# Fitting a nanobody to a GIY-YIG domain-containing protein

How does a binder cover aromatic rings without stranding the charged and polar groups beside them? This site on a GIY-YIG domain-containing protein mixes these chemistries across strands, helices and loops, and any polar group that loses its water needs a new partner.

Target: MDDDTVYYVYILETKVKKSGKIKYYTGYTSDLYKRLRQHKENRGAKFCRGKKIKLKYFETHFTRSEAMRRELEIKALTHAEKAKLISTFQNG

Starting nanobody: QVQLQESGGGLVQPGGSLRLSCAASGFTISKYEMSWVRQAPGEGREWVSSILPDGGRTYYAKSVKGRFTIARDNVKNTLYLLMDSLKSDDTAVYYCAKVIRRDGRSHFGWGQGTQVTVSS

This is the structural model for those sequences.
């Protein structure tokens, strides 16, 4: 039973240093800040290697199944829809 | 109109303690999930702790569990974060947030933040 576990669904902004192209990476994890450290240290996802990485959005969920379902929903969003979600989060 | 105003930040030495306050207006704090979230320079926002409306169950990020305590005073309509055993990694702007959950997802409404600086 994982009564005290919080699960995160998150969006990273990745920026290719040369071109400045922005792509969004969606993931889920039970330890967001360990995962972000791995990305910053180039030990995370291959998609993120060699790119500038910023956490732009997160949600918290109290069950793994809710987090997994939500990750799939967010992955299915278009780039513009993800940008809207990020804007809502940052503006409050 | 919903407003959240954080206070109580400052400069503190490692191992020290602070109490942050978040005065809420325009809504009843006990009816909503409330959270503390922090942002270190150049980083994204990091969830710290939440307190639920029903039963007041609390949750903490692994990085702060055992050191931080979230609490609320329903009479004063104020949320608190009691921070003990502070480390340099705790340096950040701390935000109070009202949380709305729909279909298991969360949406945060933010305050303006209060700076906490932990330096030797």
């Amino acid at each position: 039973m994982d009564d005290d576990t919080v699960y995160y669904v998150y969006i990273l902004e990745t920026k290719v240093k040369k071109s400045g192209k922005i792509k969004y990476y969606t993931g889920y994890t039970s330890d967001l800040y360990k995962r972000l450290r791995q990305h910053k240290e180039n030990r995370g996802a291959k998609f993120c290697r060699g790119k500038k990485i910023k956490l732009k959005y997160f949600e918290t969920h109290f069950t793994r199944s809710e987090a997994m379902r939500r990750e799939l929903e967010i992955k299915a969003l278009t780039h513009a829809e993800k940008a809207k979600l990020i804007s809502t989060f940052q503006n409050g | 109109q919903v407003q959240l105003q954080e206070s109580g930040g400052g400069l503190v030495q490692p191992g020290g303690s602070l109490r942050l306050s978040c005065a809420a207006s325009g809504f009843t704090i006990s009816k909503y999930e409330m959270s503390w979230v922090r942002q270190a320079p150049g980083e994204g926002r990091e969830w710290v702790s939440s307190i639920l409306p029903d039963g007041g169950r609390t949750y903490y990020a692994k990085s702060v569990k055992g050191r931080f305590t979230i609490a609320r005073d329903n009479v004063k309509n104020t949320l608190y974060l009691l921070m003990d055993s502070l480390k340099s990694d705790d340096t950040a702007v701390y935000y109070c947030a009202k949380v709305i959950r729909r279909d298991g997802r969360s949406h945060f409404g933010w305050g303006q933040g209060t700076q906490v600086t932990v330096s030797s």

All structures and outcomes here are computed predictions, with no measurements behind them. Numbering runs sequentially along each chain rather than by an antibody scheme. Every swap is in the binder, whose variable loops are called CDRs. Each candidate is made from the current lead, initially the starting nanobody, and replaces it only by ranking higher.

## 1. S106R

Problem: The starting nanobody has no reliable pose, so the contacts of its CDR3 residue S106 are unknown. Does S106R hurt or help predicted binding?

Solution: It hurts. Arginine adds bulk and charge, but this candidate cannot be placed reliably either, leaving the cause open.

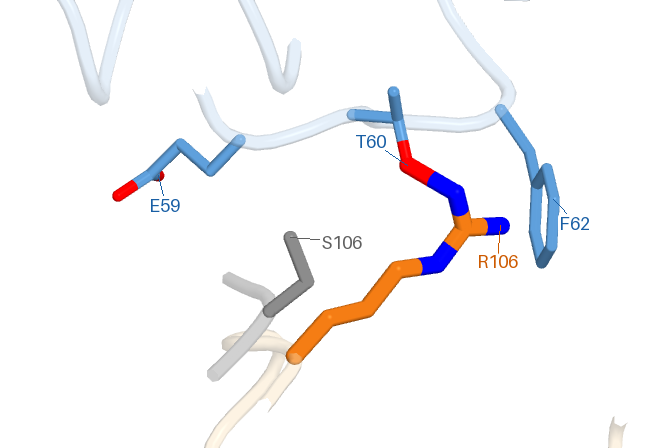
S106R, with the old side chain gray, the new one orange, and target E59, T60 and F62 blue. Only one of the repeated predictions is pictured each time, with dashes for its possible hydrogen bonds; the text counts only contacts that most of the models share.

## 2. Y59K and G109S

Problem: Y59 in CDR2 and G109 in CDR3 have no established partners. Do Y59K and G109S together make a weaker or stronger binder?

Solution: Neither, by prediction. The pose stays uncertain, and the swaps' separate effects are unknown.

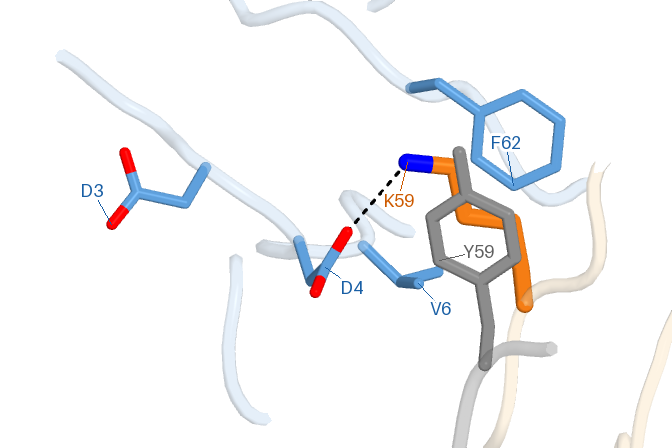
Y59K with target D3, D4, V6 and F62.

## 3. L52N

Problem: L52N puts a polar amide in place of a CDR2 leucine whose contacts are unresolved. Does the candidate retain less predicted affinity than the current lead?

Solution: Yes, it retains less. Nonpolar surface may matter here, though no dependable pose confirms it.

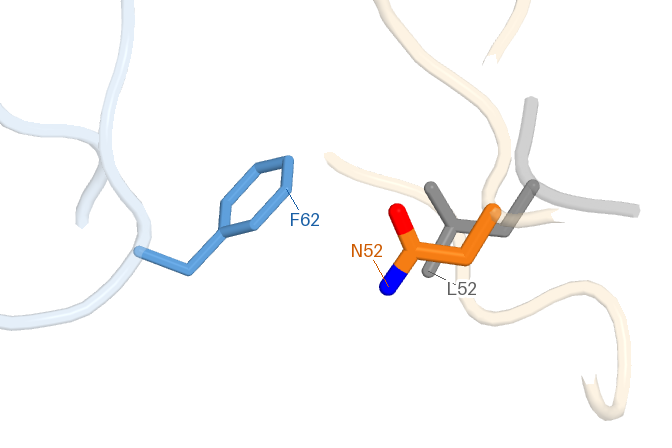
L52N with target F62.

## 4. F108A

Problem: F108A removes a CDR3 ring with no known partner. Does it enhance modelled binding?

Solution: No, binding is essentially unaltered. The ring seems to add little to this poorly placed binder.

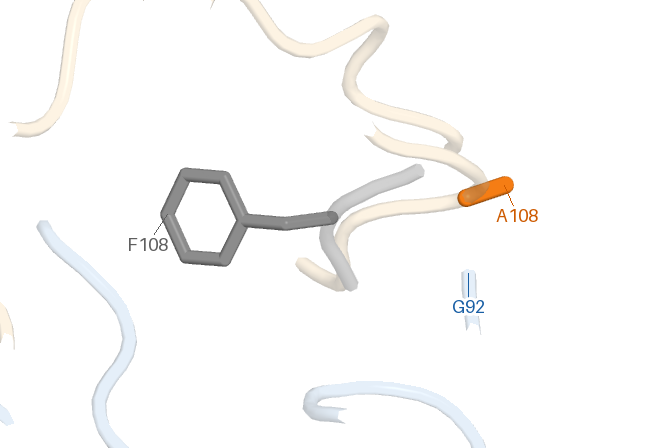
F108A with target G92, the old binder overlaid on the new pose.

## 5. R105V

Problem: R105V trades a CDR3 arginine, contacts unknown, for a short nonpolar branch. How does it fare against the current lead?

Solution: It is predicted to fare about equally, still without a settled pose.

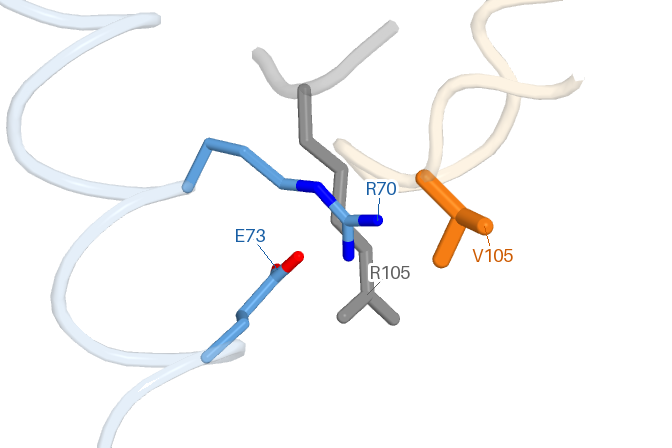
R105V with target R70 and E73, the old binder overlaid on the new pose.

## 6. Y59F

Problem: Y59F removes a CDR2 hydroxyl with no identified partner. Does it hurt or help?

Solution: Neither, in the model. Placement remains doubtful, but the hydroxyl looks dispensable in this background.

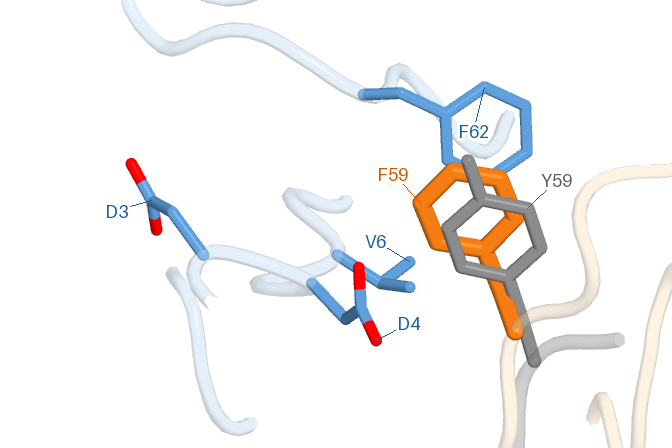
Y59F with target D3, D4, V6 and F62.

## 7. R105E

Problem: R105E reverses a CDR3 charge whose surroundings are unresolved. Is the candidate a weaker or stronger partner?

Solution: Apparently neither. Arginine, valine and glutamate give similar predictions, suggesting that charge here matters little while the pose is uncertain.

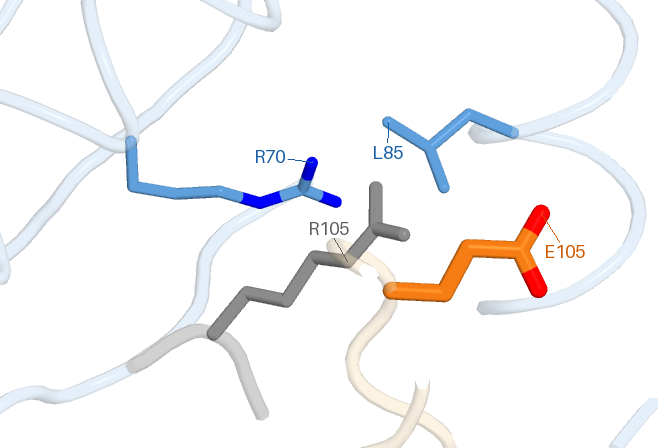
R105E with target R70 and L85, the old binder overlaid on the new pose.

## 8. R101A and S106I

Problem: R101A and S106I make CDR3 less polar at positions with no assigned contacts. Does the candidate retain less predicted affinity?

Solution: Yes, it retains less. No trustworthy pose explains why, and either swap could be responsible.

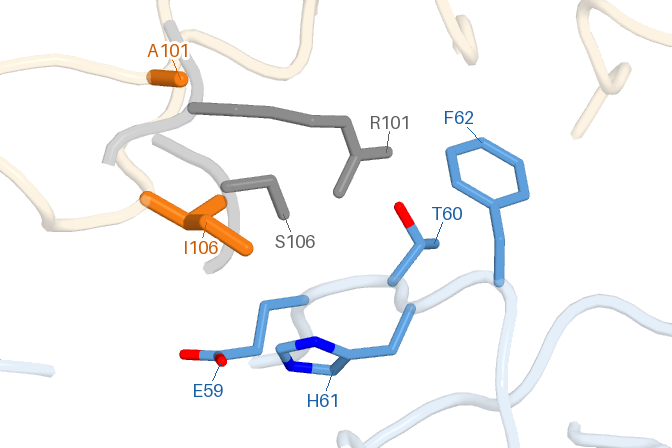
R101A and S106I with target E59, T60, H61 and F62.

## 9. L52I

Problem: L52I moves a branch point in CDR2, where contacts remain undefined. Does it enhance computed binding?

Solution: No, binding is about the same. The pose is unresolved, but tolerance of isoleucine and not asparagine suggests a nonpolar preference.

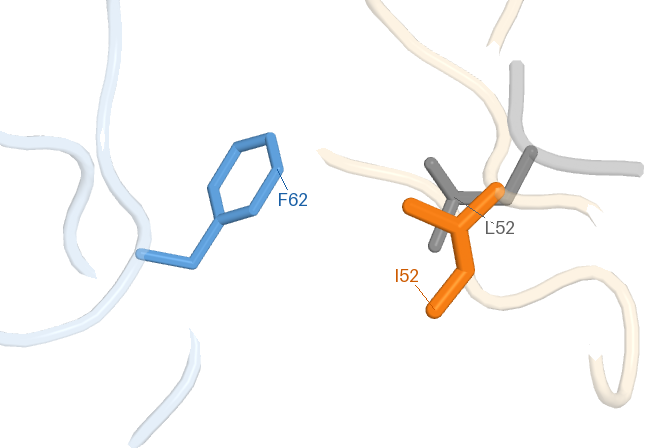
L52I with target F62.

## 10. R101T

Problem: R101T shortens and neutralizes a CDR3 residue whose partners are unknown. How does it fare?

Solution: It fares worse in the prediction. Arginine's reach or charge may matter, though no reliable contacts show how. The starting nanobody remains the current lead.

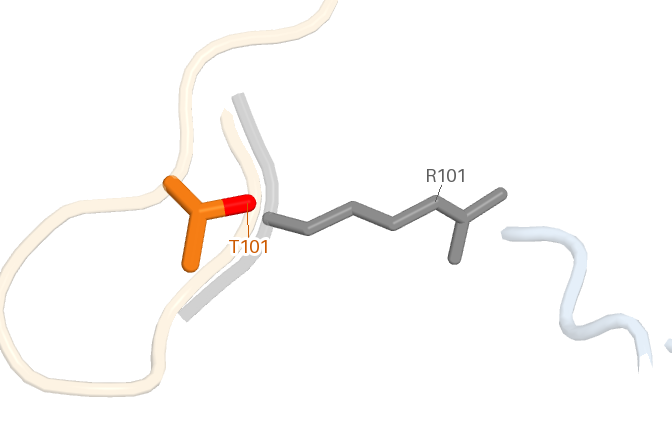
R101T, the old binder overlaid on the new pose, with no target residue near enough to draw.

## 11. S106T and F108Y

Problem: S106T adds a methyl and F108Y a hydroxyl to CDR3 residues without established contacts. Does the pair hurt or help predicted binding?

Solution: It helps, and this candidate becomes the current lead. In a pose that can now be read, binder T106 rests against target E59. Binder Y108 lies against target E59 and F89 and hydrogen-bonds to the backbone of target T60. These contacts may help seat the loop, but neither swap can be credited alone.

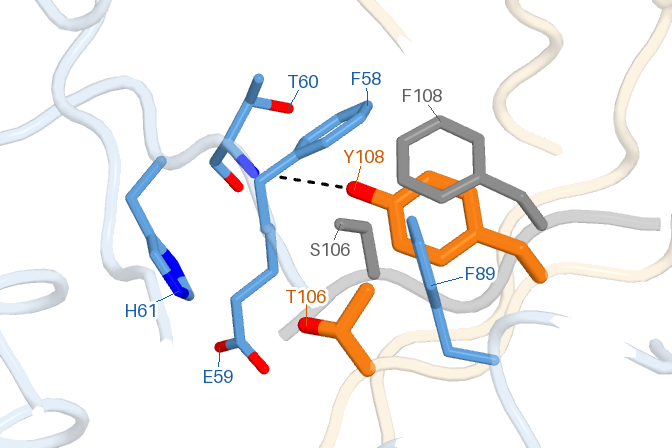
S106T and F108Y with target F58, E59, T60, H61 and F89.

## 12. T106F

Problem: T106 in CDR3 touches target E59. Is the T106F candidate a weaker or stronger partner?

Solution: Stronger, the model suggests, and the swap is kept. Binder F106 still meets target E59, although binder Y108 loses its bond to the target T60 backbone. The broad ring may cover the nonpolar part of the glutamate more fully.

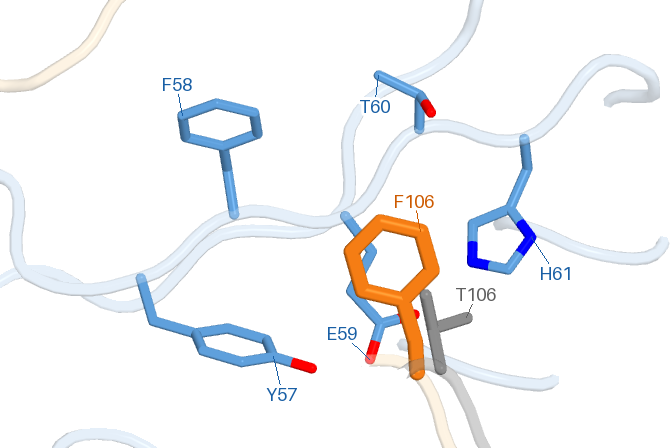
T106F with target Y57, F58, E59, T60 and H61.

## 13. R105Y

Problem: R105 in CDR3 makes no lasting contact with the target. Does R105Y retain less predicted affinity than the current lead?

Solution: No, it holds more, and is carried forward. Binder Y105 only grazes target R70, which hardly explains the gain. Relief of charge repulsion is a doubtful explanation, since valine and glutamate bring no benefit in the starting background.

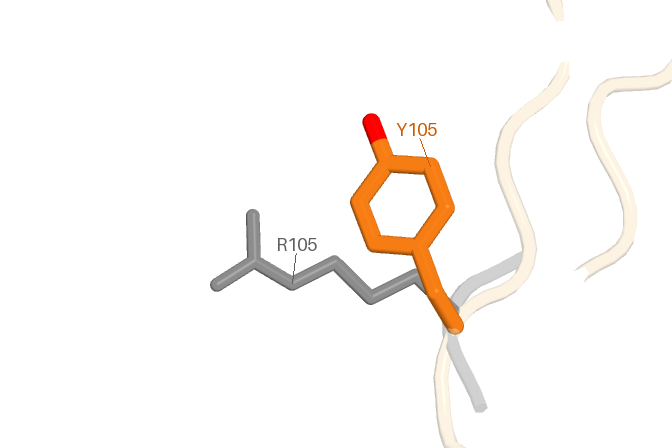
R105Y, with no target residue near enough to draw.

## 14. R57K

Problem: R57 in CDR2 forms a salt bridge with target D4 and a hydrogen bond to the target D3 backbone. Does R57K enhance modelled binding?

Solution: No, binding is roughly unaltered, so arginine stays. Lysine keeps the salt bridge without the backbone bond, suggesting that the charge matters more.

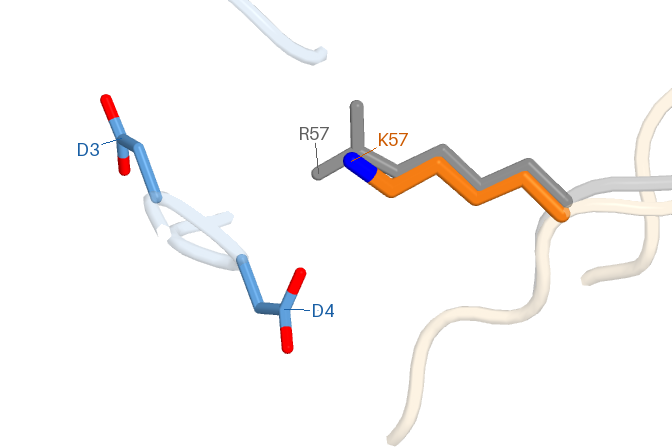
R57K with target D3 and D4.

## 15. R57S

Problem: R57S puts a small neutral residue where that arginine meets target D3 and D4. How does it fare?

Solution: It is predicted to fare worse and is dropped. Serine holds no stable contact. Together with the lysine result, this implies a need for a long, positive side chain reaching target D4.

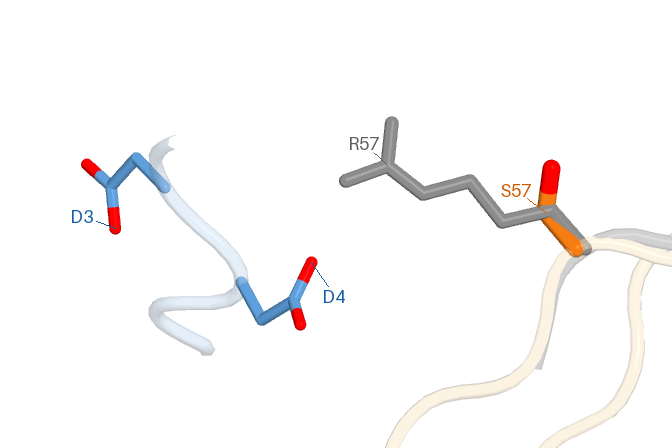
R57S with target D3 and D4.

## 16. F106S and H107G

Problem: In CDR3, F106 rests on target E59, while H107 touches target G92 and hydrogen-bonds to its backbone. Do F106S and H107G together hurt or help predicted binding?

Solution: They hurt badly, and the current lead stands. Binder S106 hydrogen-bonds to target E59 and R70, and G107 just brushes target T88.

Elsewhere, binder W47 gains contact with target F62, and binder Y108 bonds to the target F58 backbone. However, binder E33 and V37 leave target F62 and F58, respectively, and binder R101 loses a hydrogen bond to target T60. The new polar contacts apparently cannot repay the lost packing, and glycine may loosen the loop. Neither swap can be blamed alone.

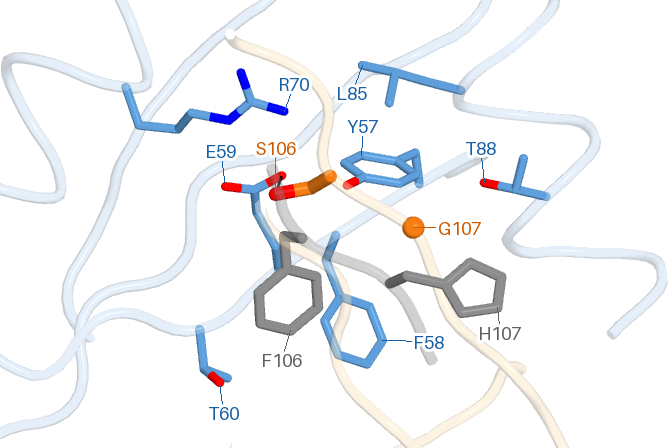
F106S and H107G with target Y57, F58, E59, T60, R70, L85 and T88.

## 17. R101T

Problem: In the current lead, R101 of CDR3 hydrogen-bonds to the backbone and side chain of target T60. Is R101T a weaker or stronger partner here?

Solution: Weaker, by prediction, so arginine stays. Threonine makes no persistent contact and is probably too short. Binder F106 and H107 gain contacts with target H61 and T88, respectively, while binder Y59 loses target V6. Every candidate that shortens position 101 ranks lower.

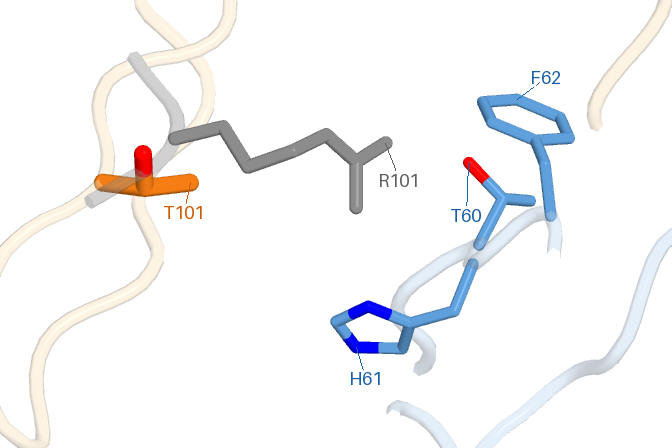
R101T with target T60, H61 and F62.

## What does this target want from a binder?

The best design is candidate 13, carrying R105Y, S106F and F108Y. It ranks far above the start, with a moderately confident predicted interface.

Final nanobody: QVQLQESGGGLVQPGGSLRLSCAASGFTISKYEMSWVRQAPGEGREWVSSILPDGGRTYYAKSVKGRFTIARDNVKNTLYLLMDSLKSDDTAVYYCAKVIRRDGYFHYGWGQGTQVTVSS

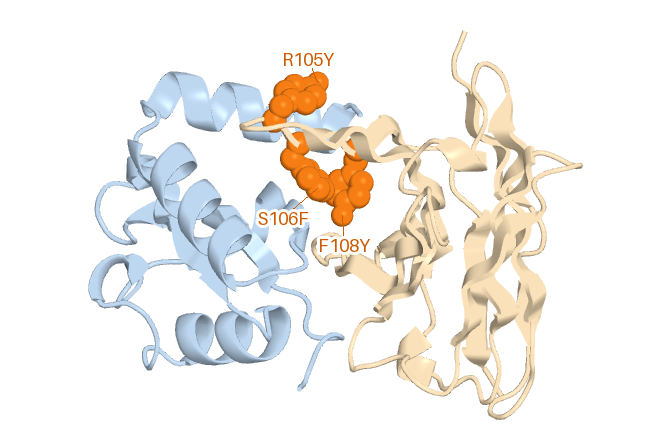
The final complex, with the target pale blue, the binder pale orange, and side chains that differ from the start as orange spheres.

The predictions favor an aromatic CDR3: phenylalanine at 106 against target E59, and tyrosine at 105, for reasons the contacts leave unclear. Binder Y108 meets target F58 and F89, and binder H107 meets target G92, though the support for each comes from paired swaps. They also favor reach, with arginine at 101 bonding to target T60 and arginine or lysine at 57 pairing with target D4. Position 52, beside target F62, appears to suit a nonpolar side chain.

The modelled interface extends into the framework, untested by swaps. Binder V37 and W47 cover target F58, binder W110 meets target F89, and binder K62 and K65 pair with target D31 and D4.

The predictions disfavor short residues at binder positions 57 and 101, asparagine at 52, arginine at 106 and, above all, removing the rings at 106 and 107 together, even when new hydrogen bonds form.